# Mutations in a nanobody designed against hydroxymyristoyl-ACP dehydratase

The target was hydroxymyristoyl-ACP dehydratase from a Gammaproteobacteria bacterium.

Target sequence: MNNLPIELTAPIIVPRDHPSLADHFPSRPVAPGALVLDLMISAYLARFPQKKLVEIVVAKFLQPVAPAVVYTLTVSKGKNGSLVFKLLDANNHLLLTAAMRFEPR

Starting nanobody, numbered sequentially: EVQLVESGGGLVQAGGSLGLSCSASGLSVSNNTMGWYRQAPGKQREFVARIRILGGTYYADTVKGRFTISRDNAKNTVYLQMNSLKPEDTAVYYCSSSPYLSPTYWGQGTLVTVSS

Modelled complex:
Amino acid sequence: MNNLPIELTAPIIVPRDHPSLADHFPSRPVAPGALVLDLMISAYLARFPQKKLVEIVVAKFLQPVAPAVVYTLTVSKGKNGSLVFKLLDANNHLLLTAAMRFEPR
Amino acid sequence: EVQLVESGGGLVQAGGSLGLSCSASGLSVSNNTMGWYRQAPGKQREFVARIRILGGTYYADTVKGRFTISRDNAKNTVYLQMNSLKPEDTAVYYCSSSPYLSPTYWGQGTLVTVSS
Repeated sequence: MNNLPIELTAPIIVPRDHPSLADHFPSRPVAPGALVLDLMISAYLARFPQKKLVEIVVAKFLQPVAPAVVYTLTVSKGKNGSLVFKLLDANNHLLLTAAMRFEPR
Repeated sequence: EVQLVESGGGLVQAGGSLGLSCSASGLSVSNNTMGWYRQAPGKQREFVARIRILGGTYYADTVKGRFTISRDNAKNTVYLQMNSLKPEDTAVYYCSSSPYLSPTYWGQGTLVTVSS
């Protein structure tokens, strides 16, 4: 299968001082999955501000995301008008994948 | 320039209610997770409530069932309705957002005092 067009490639970093980390700062800090999804959605909406998120169809959290580490987000077209979000580390290991649906405002 | 401006704070007796507003400019409340935090004298700032982009809401255990976060996308404003207030709710309340690749933005805060 040929790759679908990539709509966005962008860096994702959870700042070490993010206010949402206060409840998830054990001896080995891990960013909450909902926070990582918010950042990925915000990255897309920063590029495409005329869109609105209408649905997260599915999200799979495959590996933990650490604060202060730069990851790569890719967004590409998926099935039935959805977009596929993938979060990758520097070695191209997949940490998170999600299918989301956006519409014009 | 991003600005978050809280309003609605004041003095209220225990058991009473108060509604706070956060007017945003330079960012869209519909495109960003928005939150309320509070800081009581001598204490660290603590999470109160959050509304995510799809409208899901989250609350600190200490305020669940008493506080409600909401937003009006057309007015670009976030609200915190506080019911059944207790003296321990006394604090400066802050509106906040951490947009993608941006610093965390904080309003200047609005003081809520709950008298016993």

All structures and outcomes described here were computed, not measured experimentally.

## p.Leu54Ala

Leu54, in the binder's CDR2, lay against target strand residues Leu53 to Ile56. The alanine mutant was a better predicted binder and replaced the starting design as the parent sequence. Ala54 only grazed target Leu53 and Ile56, so the contacts did not explain the gain.

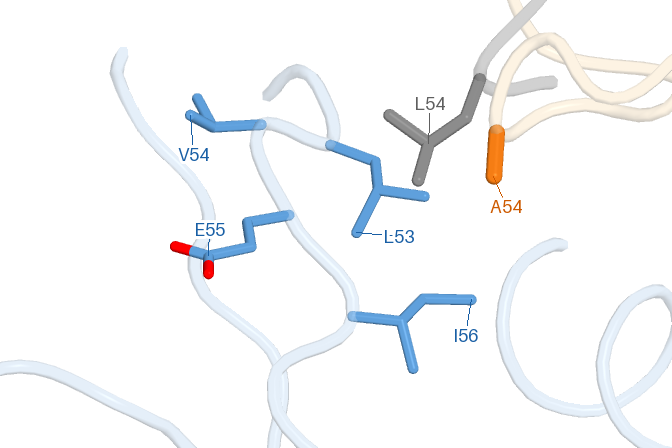
Binder p.Leu54Ala beside target Leu53 to Ile56, with the old side chain gray, the new one orange and target residues blue. In every panel, a dashed line is a polar contact in that particular model; the discussion ignores those that don't recur across predictions.

## p.Thr33Ile + p.Arg52Tyr

Thr33 in CDR1 hydrogen-bonded to the target's helical Asp38, while Arg52 in CDR2 formed a salt bridge with it and touched Ala34. The mutant was predicted to bind far worse. Ile33 met target Asp38, and Tyr52 covered Ala34, Leu35 and Asp38, but both polar bonds had gone, possibly leaving the carboxylate poorly satisfied.

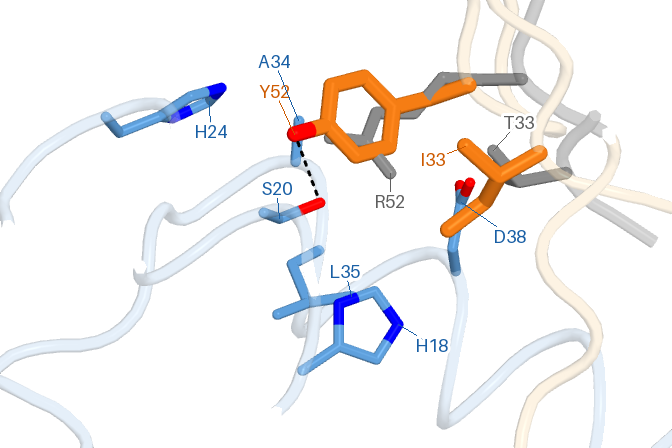
p.Thr33Ile + p.Arg52Tyr near target Ala34, Leu35 and Asp38.

## p.Thr33Ile

Here only Thr33, the hydrogen-bond partner of target Asp38, was replaced. This was predicted to be very harmful, and no reliable binding mode emerged. Isoleucine is also β-branched but is larger and lacks a hydroxyl, suggesting that this position needed a small donor.

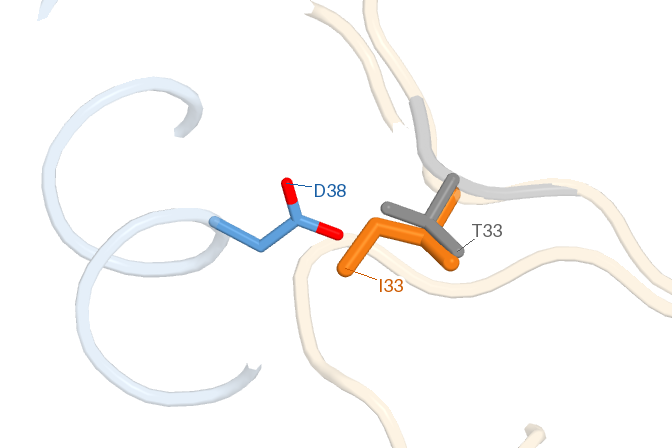
p.Thr33Ile overlaid on the parent pose, beside target Asp38.

## p.Arg52Leu + p.Tyr58Arg

Arg52 paired with target Asp38, and Tyr58, also in CDR2, brushed Ala34. Together the mutations were predicted to be harmless, and the parent sequence was kept. Leu52 rested on target Asp38, and Arg58 just reached Asp23. The salt bridge therefore seemed dispensable, unless one mutation offset the other.

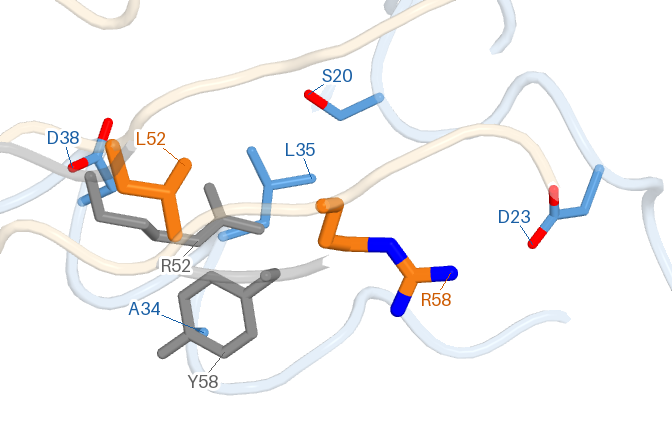
p.Arg52Leu + p.Tyr58Arg near target Asp23, Ala34 and Asp38.

## p.Arg50Tyr + p.Arg52Tyr + p.Ser102Gly

Arg50 in CDR2 bonded to target Ser20 and Asp23, Arg52 paired with Asp38, and Ser102 in CDR3 had no stable contact. The mutant was a far better predicted binder and became the parent sequence.

Tyr50 lay on target His18 and Pro19, while Tyr52 covered Ala34, Leu35 and Asp38 and hydrogen-bonded to Ser20. Gly102 stayed clear of the target. Among other changes, the binder's framework Phe47 gained contact with target Pro19. Aromatic rings plausibly suited these partly nonpolar surfaces better than arginines, although no single mutation could be credited.

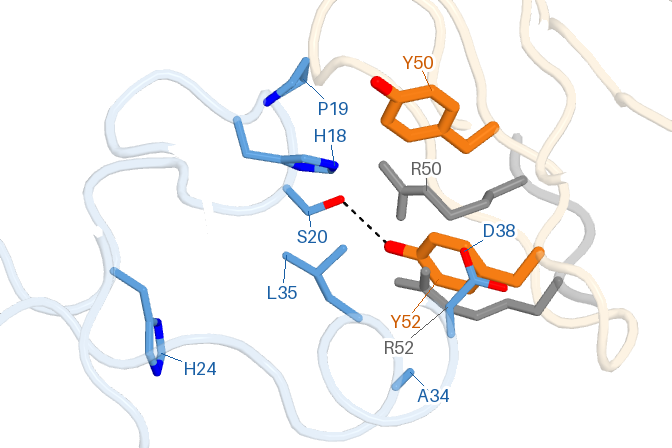
p.Arg50Tyr + p.Arg52Tyr near target His18, Pro19, Ser20, Leu35 and Asp38.

## p.Tyr52Glu

Tyr52 bridged target Ser20 and the helix carrying Ala34, Leu35 and Asp38. Glutamate was expected to reduce affinity. It lost target Ser20 and Leu35 and brought a negative charge close to Asp38, probably adding repulsion to poorer packing.

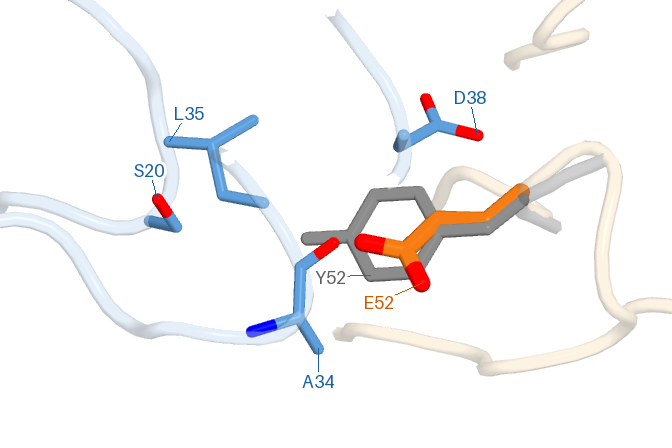
p.Tyr52Glu near target Ser20, Ala34, Leu35 and Asp38.

## p.Tyr52His + p.Ile53Val + p.Tyr100Arg

Beside Tyr52, which covered target Leu35, Ile53 contacted Ile41, Ser42 and Leu45. Tyr100 in CDR3 lay on target Ser42, Ala43 and Ala46 and bonded to the Pro11 backbone. Predicted binding was far worse, and the complex could not be modelled with confidence. Reduced nonpolar packing was a possible cause, but the mutations could not be separated.

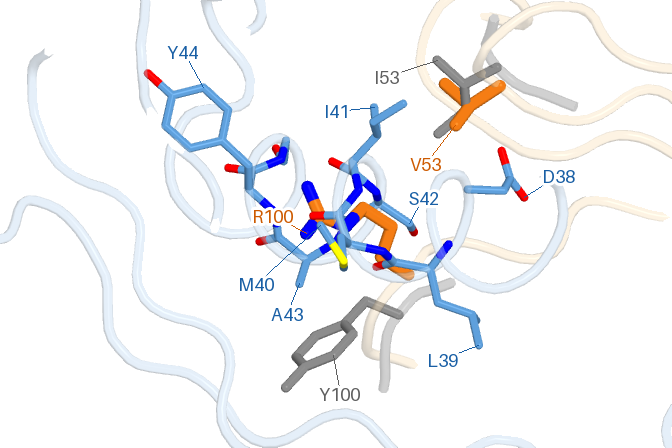
p.Ile53Val + p.Tyr100Arg overlaid on the parent pose, along target Asp38 to Leu45.

## p.Ser28Glu

Ser28 in CDR1 hydrogen-bonded to the target's terminal Arg105. Glutamate was expected to leave affinity essentially unchanged and was not retained. It formed a salt bridge with that arginine, but an ion pair at a flexible terminus may barely repay its desolvation.

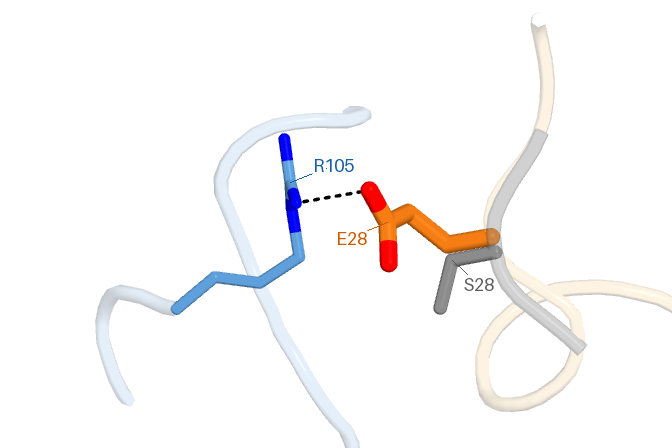
p.Ser28Glu beside target Arg105.

## p.Tyr50Arg + p.Tyr52Ala

Tyr50 covered target His18 and Pro19, and Tyr52 reached Ser20, Ala34, Leu35 and Asp38. Replacing both gave a far poorer predicted binder. Arg50 merely skimmed target His18 to Ser20, and Ala52 kept only Asp38, consistent with a need for the rings' broad surfaces.

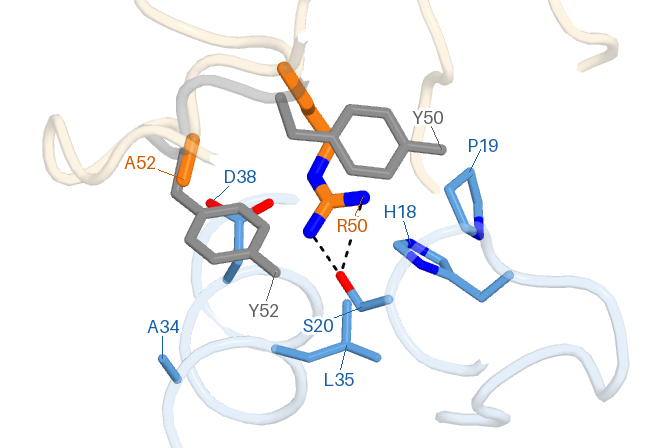
p.Tyr50Arg + p.Tyr52Ala near target His18, Pro19, Leu35 and Asp38.

## p.Tyr100Leu

Tyr100 linked the target's Pro11 backbone to Ser42, Ala43 and Ala46. Leucine was expected to reduce affinity sharply. It kept target Ser42 and Ala43 but lost Ala46 and the hydrogen bond, so hydrophobicity alone appeared insufficient.

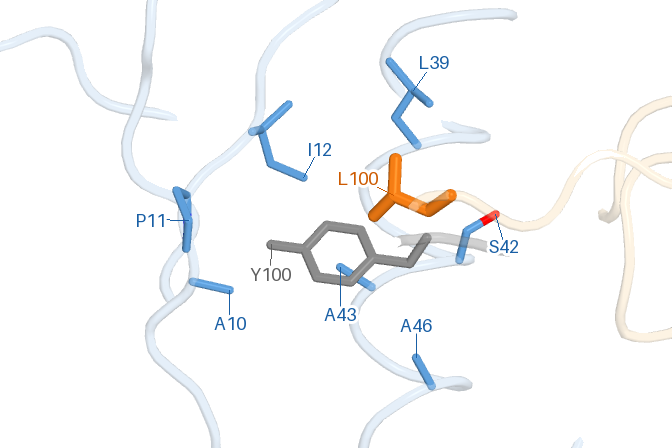
p.Tyr100Leu near target Pro11, Ser42, Ala43 and Ala46.

## p.Tyr58Leu + p.Pro99Thr

Tyr58 rested on target Ser20, and Pro99 in CDR3 grazed Ser42. The pair was predicted to be helpful and gave the next parent sequence. Leu58 added contact with target Pro19, whereas Thr99 remained marginal. Tyr100 gained target Leu39 but lost its bond to Pro11, and Tyr52 lost its bond to Ser20. Improved nonpolar fit may have outweighed those losses.

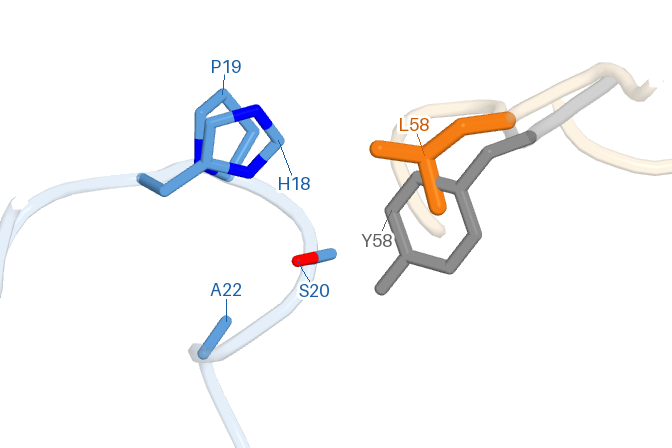
p.Tyr58Leu near target Pro19 and Ser20.

## p.Tyr52Arg + p.Tyr100Thr

Both tyrosines lay along one target helix, Tyr52 around Leu35 and Tyr100 between Leu39 and Ala46. The mutant was predicted to bind far worse and had no dependable docking position. Since arginine had previously been accommodated at 52, the short threonine was the likelier cause, though it was not tested alone.

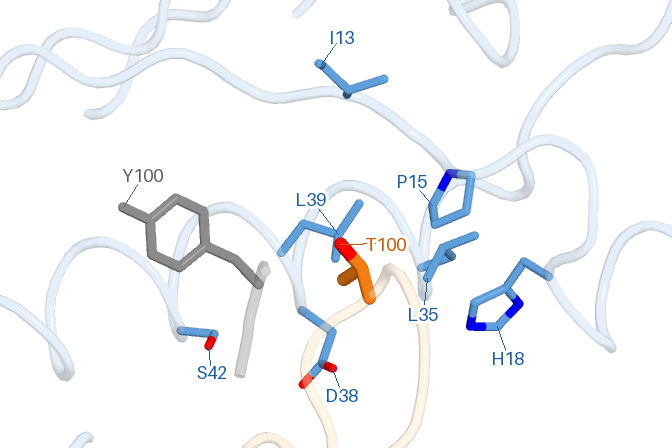
p.Tyr100Thr overlaid on the parent pose, near target Leu39 and Ser42.

## p.Thr33Lys + p.Tyr52Val + p.Thr99Ser

Thr33 bonded to target Asp38, Tyr52 covered Ala34, Leu35 and Asp38, and Thr99 brushed Ser42. The combination was predicted to be very harmful. The binder shifted, with Lys33 forming no salt bridge, Val52 keeping only target Asp38 and Ser99 still marginal. A positive charge seemingly could not replace the closely fitted hydroxyl and ring.

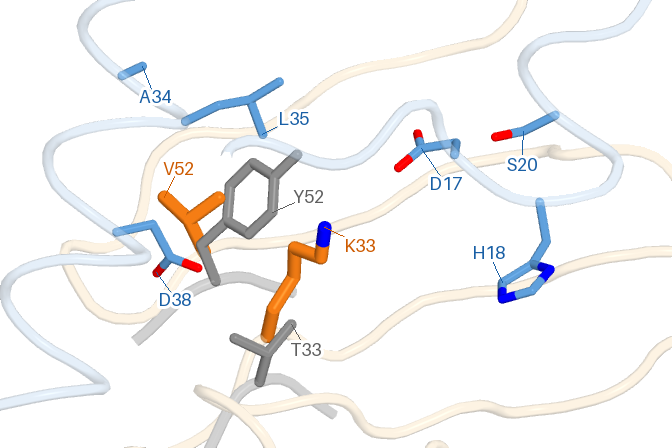
p.Thr33Lys + p.Tyr52Val near target Ala34, Leu35 and Asp38.

## p.Tyr50Arg

Tyr50 sat on target His18 and Pro19. Restoring arginine alone produced a poorer predicted binder. Arg50 hydrogen-bonded to target Ser20, but binder Phe47 and Leu58 both lost contact with Pro19. The tyrosine thus appeared to hold together a hydrophobic cluster around that proline.

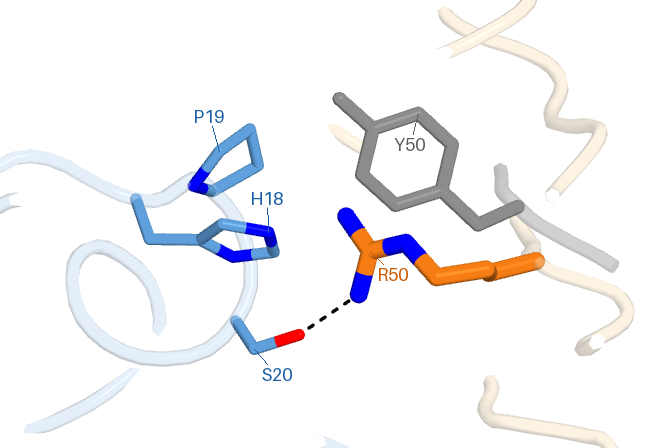
p.Tyr50Arg near target His18, Pro19 and Ser20.

## p.Ile53His + p.Leu58His

Ile53 contacted target Ile41, Ser42 and Leu45, and Leu58 touched Pro19 and Ser20. The histidines were expected to reduce affinity greatly. His53 added a hydrogen bond to target Asp38 but lost Leu45, and His58 lost Pro19. Polar rings probably matched these nonpolar patches poorly.

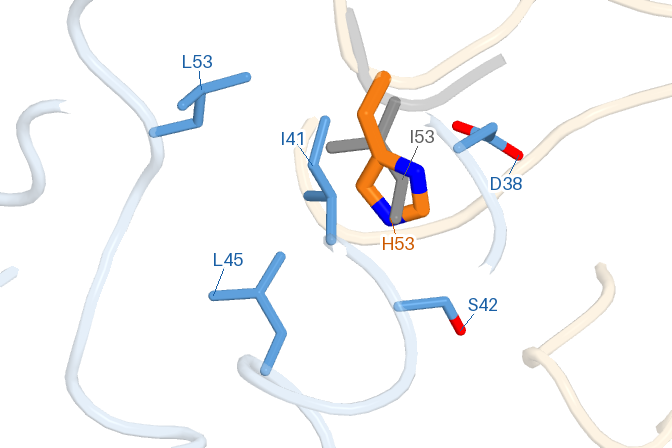
p.Ile53His near target Asp38, Ile41, Ser42 and Leu45.

## p.Leu58Phe + p.Tyr100Trp

Leu58 lay on target Pro19 and Ser20, and Tyr100 on Leu39, Ser42, Ala43 and Ala46. With larger residues at both sites, predicted binding was far worse. Each kept its predecessor's partners, leaving the loss unexplained by contacts, although excess bulk was a possibility.

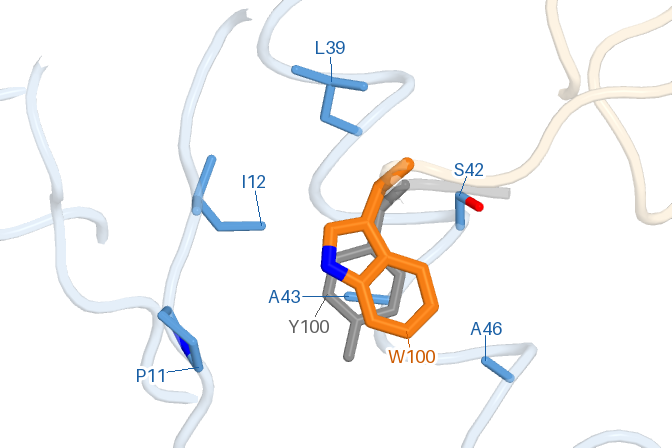
p.Tyr100Trp near target Leu39, Ser42, Ala43 and Ala46.

## p.Ala54Asp + p.Leu58Lys + p.Thr99Ser

Ala54 lightly touched target Asp38, Ile41, Leu53 and Ile56, Leu58 covered Pro19 and Ser20, and Thr99 grazed Ser42. This mutant was a far poorer predicted binder. Asp54 lay against target Ile56, Lys58 exchanged Pro19 for a salt bridge with Asp23, and Ser99 changed little. Placing charges beside nonpolar residues may have cost more than the ion pair returned.

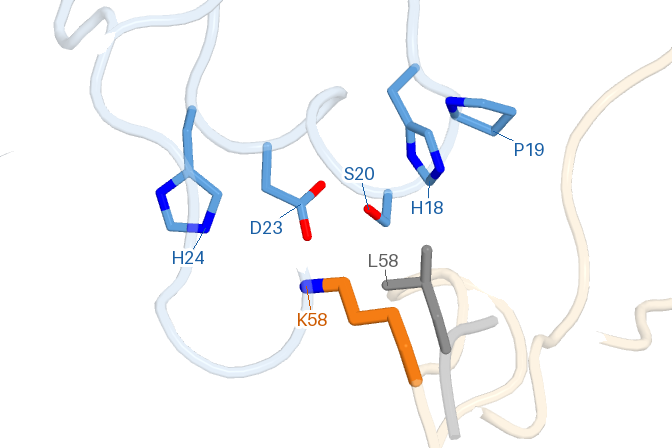
p.Leu58Lys near target Pro19, Ser20 and Asp23.

## p.Tyr52Ile

Tyr52 spanned target Ala34, Leu35 and Asp38. Isoleucine was predicted to be very harmful, and no credible pose was obtained. Leucine had been tolerated in an earlier background, so β-branching or a greater dependence on the ring in this parent sequence might have been responsible.

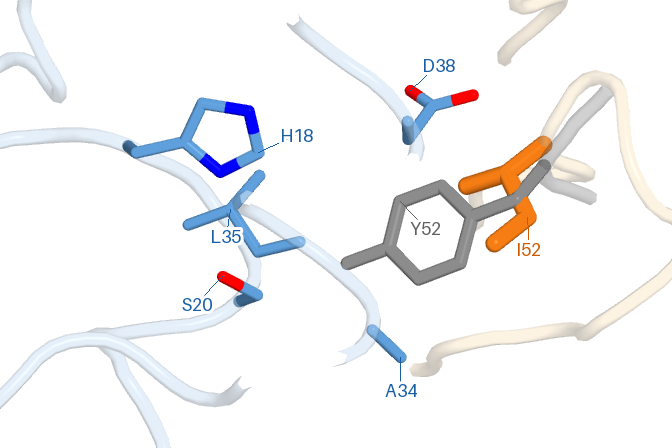
p.Tyr52Ile overlaid on target surroundings that include Ala34, Leu35 and Asp38.

## p.Asn31Trp + p.Ile53Gln + p.Tyr100Val

Asn31 in CDR1 touched target Leu45 and bonded to the Lys51 backbone, while Ile53 and Tyr100 flanked Ser42. The mutant was predicted to bind far worse, and its placement was uncertain. Each mutation altered an established contact, so the loss could not be assigned to one.

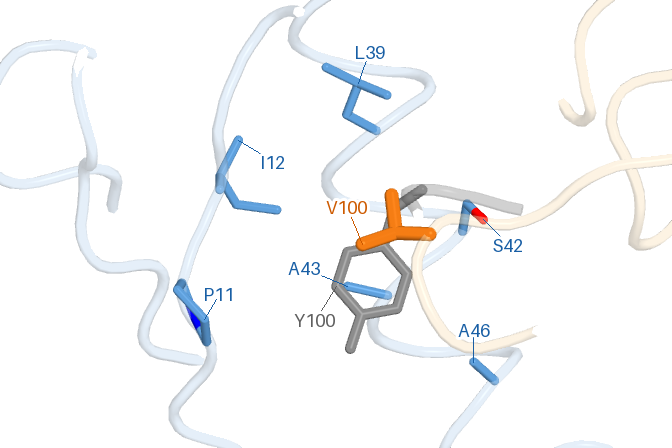
p.Tyr100Val overlaid on the parent pose, near target Leu39, Ser42, Ala43 and Ala46.

## The final design and the target's preferences

The best design carried p.Arg50Tyr + p.Arg52Tyr + p.Leu54Ala + p.Tyr58Leu + p.Pro99Thr + p.Ser102Gly. It was a far better predicted binder than the starting nanobody, with a confidently modelled interface.

Final sequence: EVQLVESGGGLVQAGGSLGLSCSASGLSVSNNTMGWYRQAPGKQREFVAYIYIAGGTLYADTVKGRFTISRDNAKNTVYLQMNSLKPEDTAVYYCSSSTYLGPTYWGQGTLVTVSS

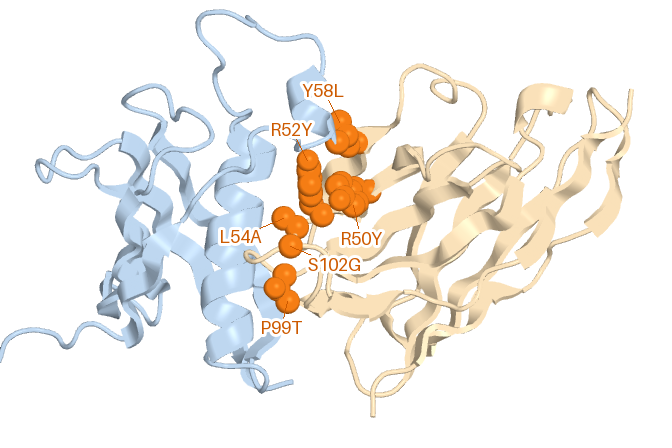
The final complex, with the target pale blue, the binder pale orange and side chains differing from the start as orange spheres.

The predictions favored close packing on two target surfaces. Around target Pro19, they favored binder Tyr50 supported by Phe47 and Leu58. Along the helix from target Ala34 to Ala46, they favored tyrosine at binder positions 52 and 100, a small hydrogen-bond donor at 33 for Asp38, and, less certainly, isoleucine at 53 and asparagine at 31. Alanine was preferred to leucine at 54.

The changes to avoid were a negative charge at 52, removal of the hydroxyl at 33, and aliphatic replacements for Tyr52 or Tyr100 once the tyrosine-rich interface had formed. Mutants with new salt bridges brought no predicted gain, nor did those that traded nonpolar packing at 53 or 58 for polar contacts.